Edits to an antibody Fv directed at a Ramlibacter tautomerase family protein

The target was a tautomerase family protein from Ramlibacter.

Target sequence: MPYVRIELPPVVSKEAAHRIGDAVHEAMVETIAVPPDDKFQLITQHPAGAIVCTPEYLGVKHTERALFIQIFLAPGRTLQQKRALYAMVARDVARAADVSPSDVLISLVETLRENWSFGDGIAHYTL

Starting Fv, with heavy (HC) and light (LC) chains each numbered sequentially: VH: QVQLVQSGAEVKKPGSSVKVSCKASGGTISGRHVSWVRQAPGQGLEWMGWILPIGSSTNYAQKFQGRVIITADESSNTAYMELNSLKSEDTAVYYCAKTTKILGPDGRYRYPLALGIWGQGTMVTVSS VL: DIVLTQTPLSLPVSLGDQASISCRSSQSLLDSNGNSYFHWYLQKPGQSPKLLIYKASNRLSGVPDRFSGSGSGTDFTLKISRVEAEDLGVYFCSQTQYNHIYTFGAGTKLELK

The two are predicted to dock like this:
Amino acid sequence: MPYVRIELPPVVSKEAAHRIGDAVHEAMVETIAVPPDDKFQLITQHPAGAIVCTPEYLGVKHTERALFIQIFLAPGRTLQQKRALYAMVARDVARAADVSPSDVLISLVETLRENWSFGDGIAHYTL
Amino acid sequence: QVQLVQSGAEVKKPGSSVKVSCKASGGTISGRHVSWVRQAPGQGLEWMGWILPIGSSTNYAQKFQGRVIITADESSNTAYMELNSLKSEDTAVYYCAKTTKILGPDGRYRYPLALGIWGQGTMVTVSS
Amino acid sequence: DIVLTQTPLSLPVSLGDQASISCRSSQSLLDSNGNSYFHWYLQKPGQSPKLLIYKASNRLSGVPDRFSGSGSGTDFTLKISRVEAEDLGVYFCSQTQYNHIYTFGAGTKLELK
């Protein structure tokens, strides 16, 4: 059901990228009731200079090791669930990537159920 | 491997409360659900609720809503279940339990959402 | 509101017998991936429950191959090909929802004749 895009700086190894993907998925299973077998991930490692992140925003300091995680999901999760998701993702991705939690940036994109197709040109969540 | 050690047996009078502790070792309680399950003598298993400590969120079975309070203290790595307004039918063994993840033959973890880690149980007897 | 109904509630056996325990769900447990989050536990006398089979048919590491689970959707079966003394106890079926809510069957006591 949810789609995940993971945008990694060049310092992150392929082994770490795998662990980061697993950390994000586990957090979604634990905090926002994602079925464990619903794993849909796009993981991209970017060349130097391709990820641009302001050095400080809302009191949070960022380094060149900043990474971005975008999670597309159907609406209906509560603010409490989302806060738990952000906390768990930041902790576990930071550990997996060997970065500060301050360098883990997260955006959720709520997408109406009619806006999903899982193949064959079918709107699966309207059936 | 995470291990769960629970507080000792308790004898309580009707109308009182009990608070059972569940201390984790070999791992943290943070970021993973801690469930409470009870078993009356000679009876089956009954899920009471869970806490997810990292989000401080709880979910209680309808039967226990309003009587059960599940909490966690991350600094002591301990979860708690408090059951209020005790009745004789609350006489049971109370378990804390956590889900497990399973390393598959491909080196990837599986998340069966099954309770694979159990405390030893705490007998709570409610009698006048 | 999912109800799991186990049959039988008591199963007397002799050592070496084949044993079969059934569990029926009031609603289909089949998900979009073709899986059922349905599990079997064994509780030996005086012990905590122990997970044996997860997701209907997968043996946990260390569980002997004389145990087999089958079924999907609404009907699930646990079989023991040759009962040993260590297999005696109460067997519980269980299901889990993605919000981590659990339900259990009433249990099947596997005991000597």
């Amino acid at each position: 059901m949810p789609y995940v895009r993971i945008e990694l700086p060049p310092v992150v190894s392929k082994e770490a990228a795998h662990r980061i993907g697993d950390a994000v998925h586990e957090a979604m299973v634990e905090t926002i009731a994602v079925p464990p077998d619903d794993k849909f991930q796009l993981i991209t490692q970017h060349p130097a200079g391709a990820i641009v992140c302001t050095p400080e925003y809302l009191g949070v300091k960022h380094t060149e090791r900043a990474l971005f995680i975008q999670i597309f999901l159907a609406p209906g999760r509560t603010l409490q669930q989302k806060r738990a998701l952000y906390a768990m993702v930041a902790r576990d991705v930071a550990r997996a990537a060997d970065v500060s939690p301050s360098d883990v940036l997260i955006s959720l994109v709520e997408t109406l159920r009619e806006n999903w197709s899982f193949g064959d040109g079918i709107a699966h969540y309207t059936l | 491997q995470v291990q769960l050690v629970q507080s000792g047996a308790e004898v309580k009078k009707p109308g009182s409360s009990v608070k059972v502790s569940c201390k984790a070792s070999g791992g943290t309680i943070s970021g993973r659900h801690v469930s409470w399950v009870r078993q009356a003598p000679g009876q089956g298993l009954e899920w009471m609720g869970w806490i997810l400590p990292i989000g401080s969120s709880t979910n209680y079975a309808q039967k226990f809503q309003g009587r059960v309070i599940i909490t966690a203290d991350e600094s002591s790595n301990t979860a708690y279940m408090e059951l209020n307004s005790l009745k004789s039918e609350d006489t049971a063994v109370y378990y804390c339990a956590k889900t497990t993840k399973i390393l598959g033959p491909d080196g990837r973890y599986r998340y069966p959402l099954a309770l694979g880690i159990w405390g030893q149980g705490t007998m709570v007897t409610v009698s006048s | 509101d999912i109800v799991l109904t186990q049959t039988p509630l008591s199963l007397p056996v002799s050592l070496g017998d084949q044993a079969s325990i059934s569990c029926r769900s009031s609603q289909s447990l089949l998900d979009s991936n073709g899986n059922s989050y349905f599990h079997w536990y064994l509780q030996k006398p005086g012990q905590s429950p122990k997970l044996l089979i997860y997701k209907a048919s997968n043996r946990l590491s260390g569980v002997p191959d004389r145990f087999s689970g089958s079924g999907s959707g609404t009907d699930f079966t646990l079989k023991i090909s040759r009962v040993e003394a260590e297999d005696l106890g109460v067997y519980f079926c269980s299901q889990t929802q993605y919000n981590h809510i659990y339900t259990f069957g009433a249990g099947t006591k596997l005991e000597l004749k």

All structures and effects on binding described here were predicted by computation, not measured.

The first design combined LC Y37F and LC K55L and ranked worse than the starting Fv, the initial reference. In CDR-L1, Y37 had rested against target P36 and hydrogen-bonded to target D37, while K55 in CDR-L2 had formed a salt bridge with D37. Phenylalanine kept the proline contact but lacked the bonding hydroxyl, and leucine made no lasting contact. Stripping polar partners from the aspartate probably explained the decline, although neither edit was tested alone.

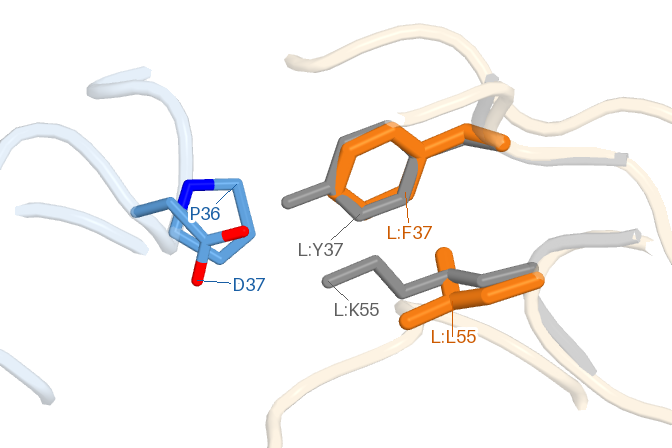
LC Y37F and LC K55L near target P36 and D37, with old side chains in gray, new ones in orange and target residues in blue. The close-ups each come from a single predicted structure, whose polar contacts are dashed; the description keeps to bonds found in a majority of the models.

HC T99H with LC Y98V was predicted to be harmless, ranking about level with the reference. In CDR-H3, threonine had only grazed target E30, whereas histidine lay against it and formed a hydrogen bond. However, HC R32 lost its salt bridge to that glutamate. In CDR-L3, Y98 had covered target A33, P35 and P36, and the smaller valine no longer reached P36. Gains and losses may have canceled, and the reference was unchanged.

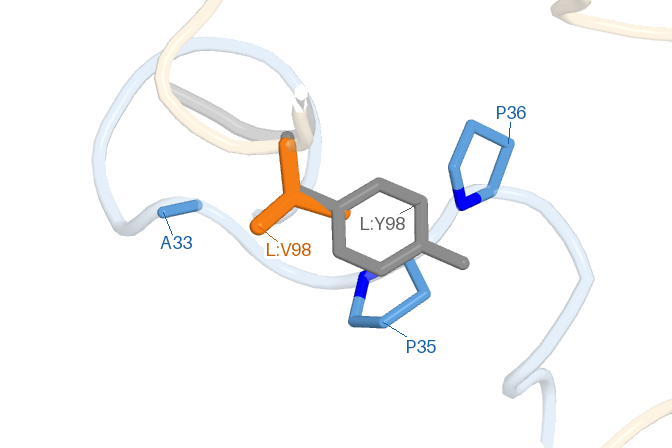
LC Y98V with target A33, P35 and P36.

Pairing HC S57L with LC H100F gave a design that ranked better. In CDR-H2, serine had touched target Q80, and leucine extended the contact to Q81. In CDR-L3, histidine had hydrogen-bonded to the backbone of target V29, while phenylalanine instead lay against V29 and E30. HC Y111 also shifted from target E26 toward V29 and E30. The larger nonpolar side chains plausibly covered these helical surfaces more fully. This design became the reference.

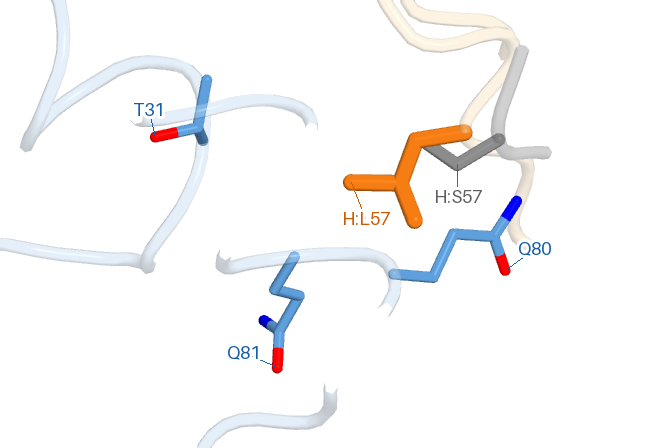
HC S57L with target T31, Q80 and Q81.

The combination of HC R32N and LC Y98E was predicted to be harmful and was dropped. Asparagine in CDR-H1 replaced the arginine's salt bridge to target E30 with a neutral hydrogen bond, and HC Y111 lost its contacts with V29 and E30. Glutamate at LC 98 reached target A33 and P35 but not P36. Since valine had also given up P36 without an overall penalty, the decline may have owed more to placing a charge on this nonpolar patch, or to the changes around E30.

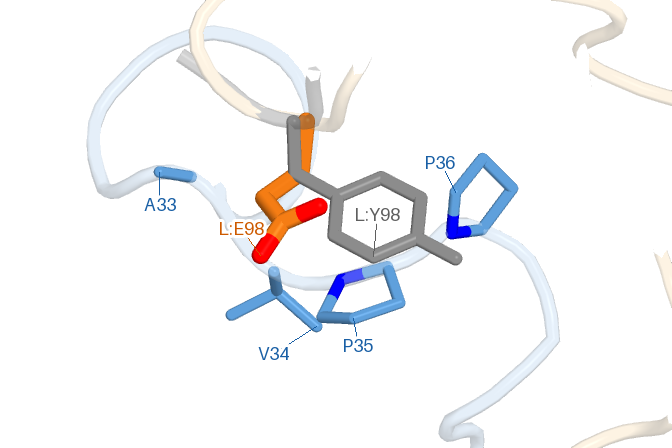
LC Y98E with target A33, V34, P35 and P36.

A design carrying LC Y37H and LC Y98R ranked worse than the reference. Histidine maintained neither the tyrosine's contact with target P36 nor its hydrogen bond to D37. Arginine kept A33 and P35, lost P36 and brought a positive charge near target R77. Reduced coverage of the proline and charge repulsion were both plausible causes. The two tyrosines were retained.

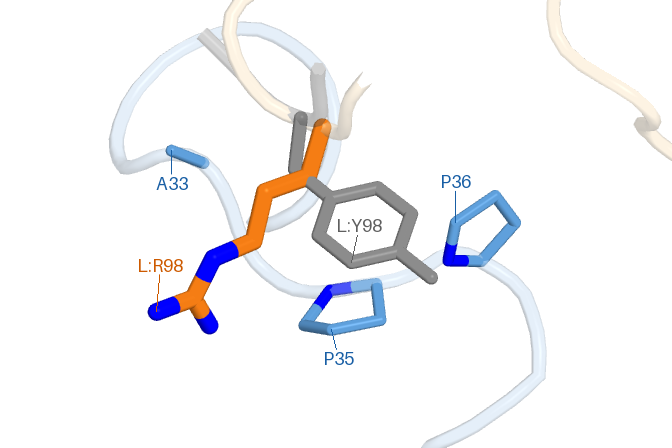
LC Y98R with target A33, P35 and P36.

HC S30L and LC N99S together left the ranking essentially unchanged. HC 30 only brushed target R91 as either serine or leucine, and LC 99 was equally peripheral to target A33 as asparagine or serine. With little interaction to gain or lose, the substitutions appeared tolerated, but they were not adopted.

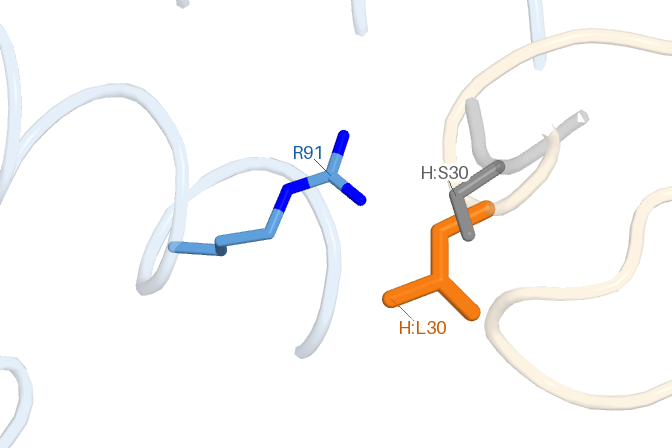
HC S30L beside target R91.

The edits HC G31Q and LC F100Q were jointly predicted to be harmless, with no clear change in rank. Glycine in CDR-H1 had lain at the fringe of target E30, M88 and R91, and glutamine added only glancing contacts with D92 and R95. At LC 100, glutamine left target V29 and E30 for A33, and HC Y111 also withdrew from V29 and E30. New interactions, including a salt bridge between HC E74 and target R91, may have compensated. The reference stood.

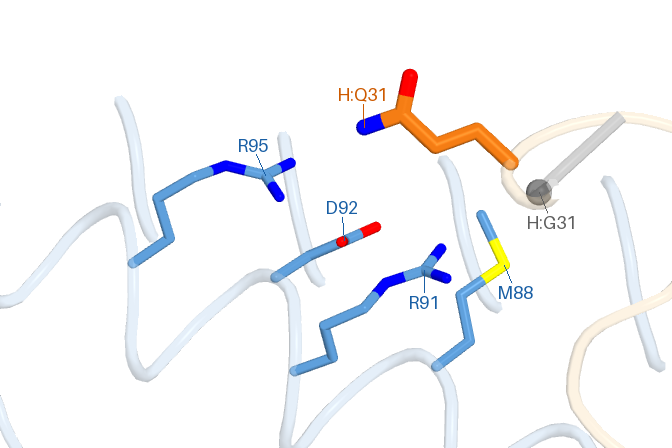
HC G31Q with target M88, R91, D92 and R95.

Introducing HC G31D and HC R108E was predicted to be helpful. Aspartate made only marginal contact with target M88 and R91, though its charge could have complemented the arginine. The backbones of HC S30 and HC H33 gained hydrogen bonds to target R91 and E30, respectively, while HC R32 lost its salt bridge to E30. In CDR-H3, R108 had held no persistent contact in the reference, and glutamate sat near the like-charged target D22. The contacts at the edited positions did not readily explain the improvement. Both edits were carried into the new reference.

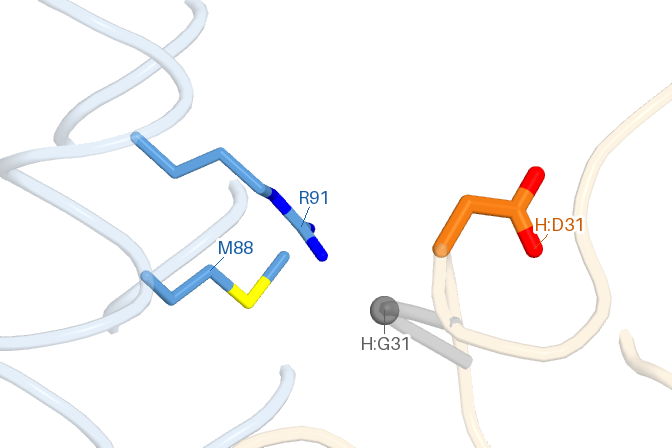
HC G31D with target M88 and R91.

With HC R32N and HC K101Y, the design ranked far worse and was discarded. In the reference, R32 had rested against target E30, and K101 in CDR-H3 had lain along target E26 and formed a salt bridge with it. The variant could not be placed reliably on the target, so its contacts were unknown. R32N had previously been compatible with a defined complex, which cast suspicion on K101Y or on removing both positive charges opposite this acidic helix.

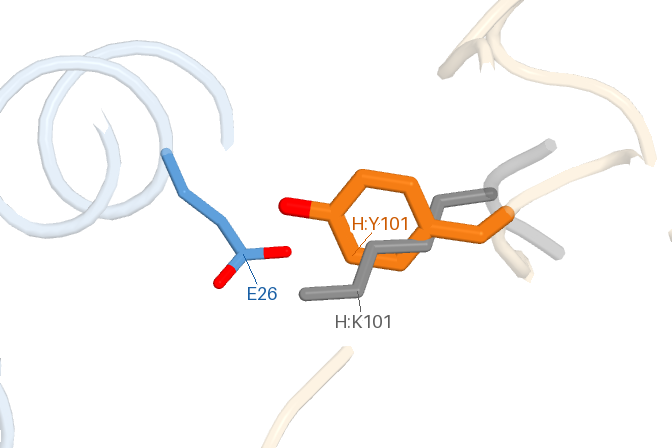
HC K101Y near target E26, with the variant superimposed on the reference's pose.

The pair HC D31S and LC N35I ranked worse, leaving the reference in place. Serine, like aspartate, remained at the edge of target M88 and R91, but carried no charge. In CDR-L1, asparagine had hydrogen-bonded to target D37, whereas isoleucine could only press a hydrocarbon surface against it. This again suggested that D37 preferred polar partners, although losing the negative charge near R91 may have contributed.

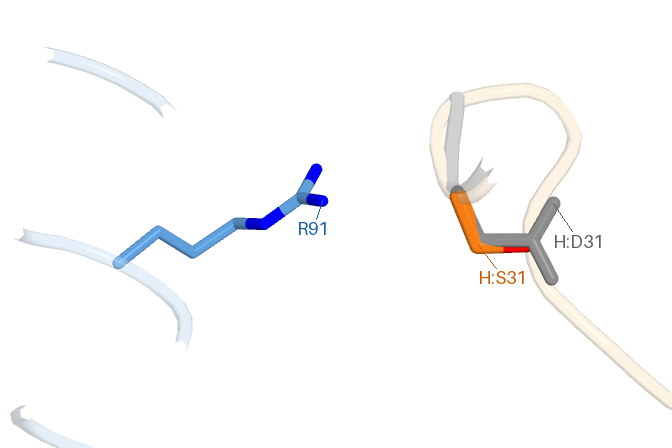
HC D31S beside target R91.

HC H33N combined with LC N33Y ranked better and became the reference. In CDR-H1, asparagine preserved the histidine's backbone and side-chain hydrogen bonding to target E30, with less surface contact. In CDR-L1, N33 had touched target D37 and hydrogen-bonded to D38. Tyrosine retained those interactions, lay against D38 as well and bonded to the backbone of D37. HC L57 also gained contact with target T31, while LC Y37 lost its hydrogen bond to D37. A ring that covered the acidic loop while still offering a hydroxyl was a plausible, though unisolated, source of the gain.

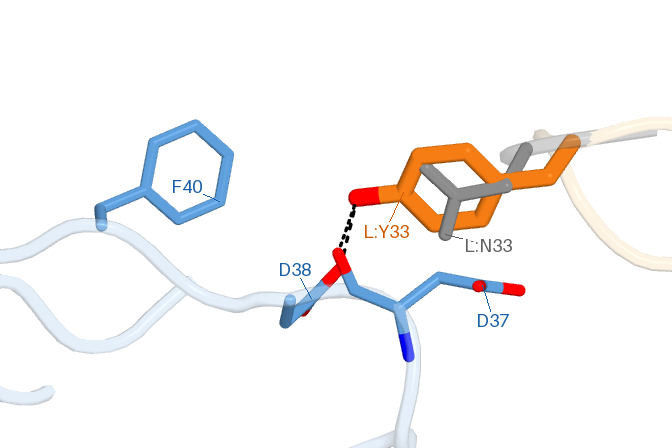
LC N33Y with target D37, D38 and F40.

Together, HC E108D and LC F100V were predicted to be harmful and were not kept. Shortening the acidic side chain left it close to target D22, as before. Valine lost the phenylalanine's contacts with target V29 and E30 and merely skimmed A33. The uncovered helix surface was the more evident explanation.

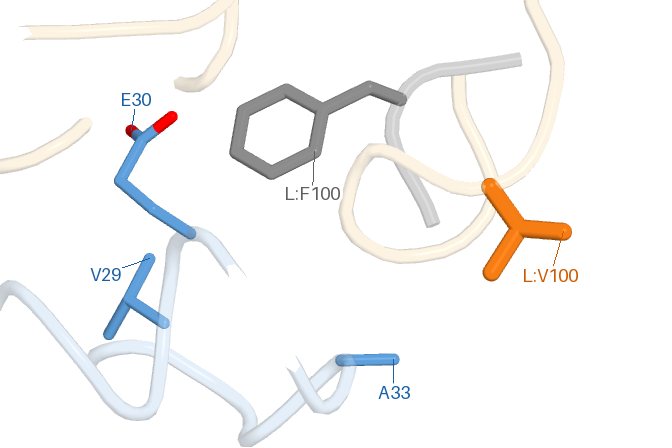
LC F100V with target V29, E30 and A33.

When LC F100V was instead paired with HC E108R, the design also ranked worse than the reference. Arginine turned the like-charge pairing with target D22 into a salt bridge but approached the positive target K39. Valine again failed to reach V29 and E30. The decline with either charge at HC 108 pointed toward F100V as the shared liability, and the reference was retained.

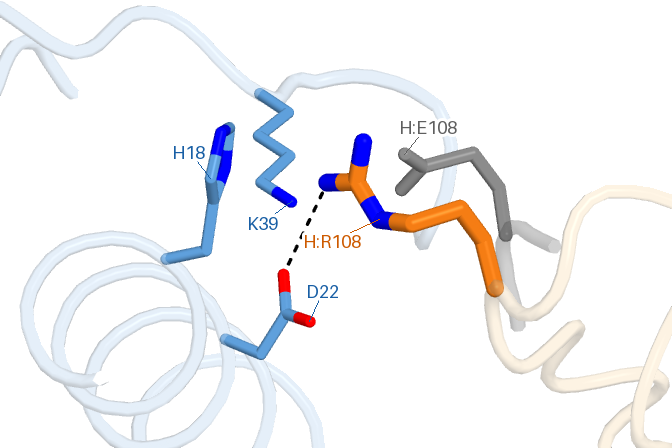
HC E108R with target H18, D22 and K39.

The reversions HC L57S and HC E108R were predicted to be harmful in combination. Leucine had nestled among target T31, Q80, Q81 and A84, whereas serine only grazed Q80 and A84. Arginine escaped the glutamate's repulsion from target D22 but formed no stable contact this time. Lost packing at HC 57 was a likely cause, although a cost from E108R could not be excluded.

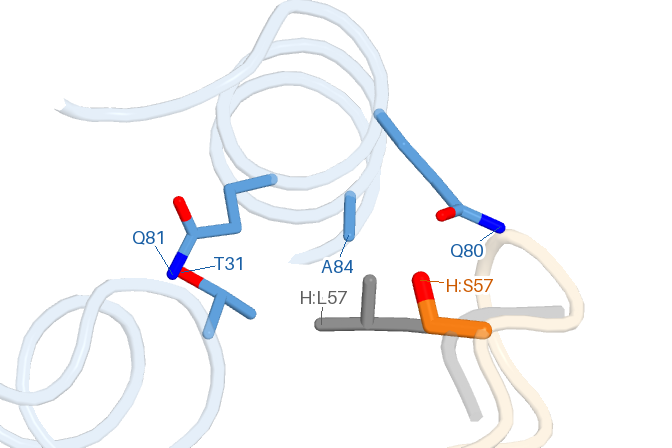
HC L57S with target T31, Q80, Q81 and A84.

The best design overall was therefore the reference carrying HC G31D, H33N, S57L and R108E with LC N33Y and H100F. It ranked far better than the starting Fv, and its interface was predicted with confidence.

Final sequence: VH: QVQLVQSGAEVKKPGSSVKVSCKASGGTISDRNVSWVRQAPGQGLEWMGWILPIGSLTNYAQKFQGRVIITADESSNTAYMELNSLKSEDTAVYYCAKTTKILGPDGEYRYPLALGIWGQGTMVTVSS VL: DIVLTQTPLSLPVSLGDQASISCRSSQSLLDSYGNSYFHWYLQKPGQSPKLLIYKASNRLSGVPDRFSGSGSGTDFTLKISRVEAEDLGVYFCSQTQYNFIYTFGAGTKLELK

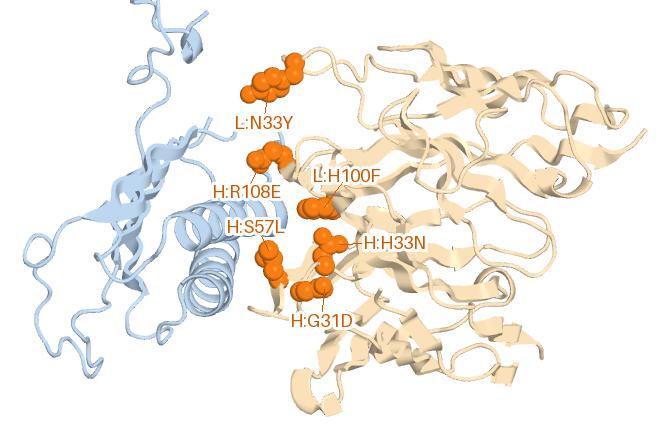
The final complex, with the target in pale blue, the binder in pale orange and side chains that differ from the start as orange spheres.

Overall, the predictions favored positive and hydrogen-bonding side chains opposite the target's acidic helix, with HC K101 at E26 and HC R32 and N33 at E30. They favored substantial nonpolar side chains on the adjoining surfaces: LC F100 over target V29 and E30, and HC L57, alongside the unedited L52 and I54, across T31 and the helix spanning Q80 to R91. On the target loop from A33 to D38, they favored LC Y37 and Y98, supported by HC Y111 and L113, around P36, and the polar groups of LC Y33 and N35 at D37 and D38. Acidic residues at HC 31 and 108 accompanied an improvement, but their roles remained uncertain. Because all edits were paired, the changes to avoid were inferred: replacing polar partners of target D37 with nonpolar ones, placing a charge at LC 98, shrinking HC 57 to serine or LC 100 to valine, and, above all, removing HC R32 and K101 together.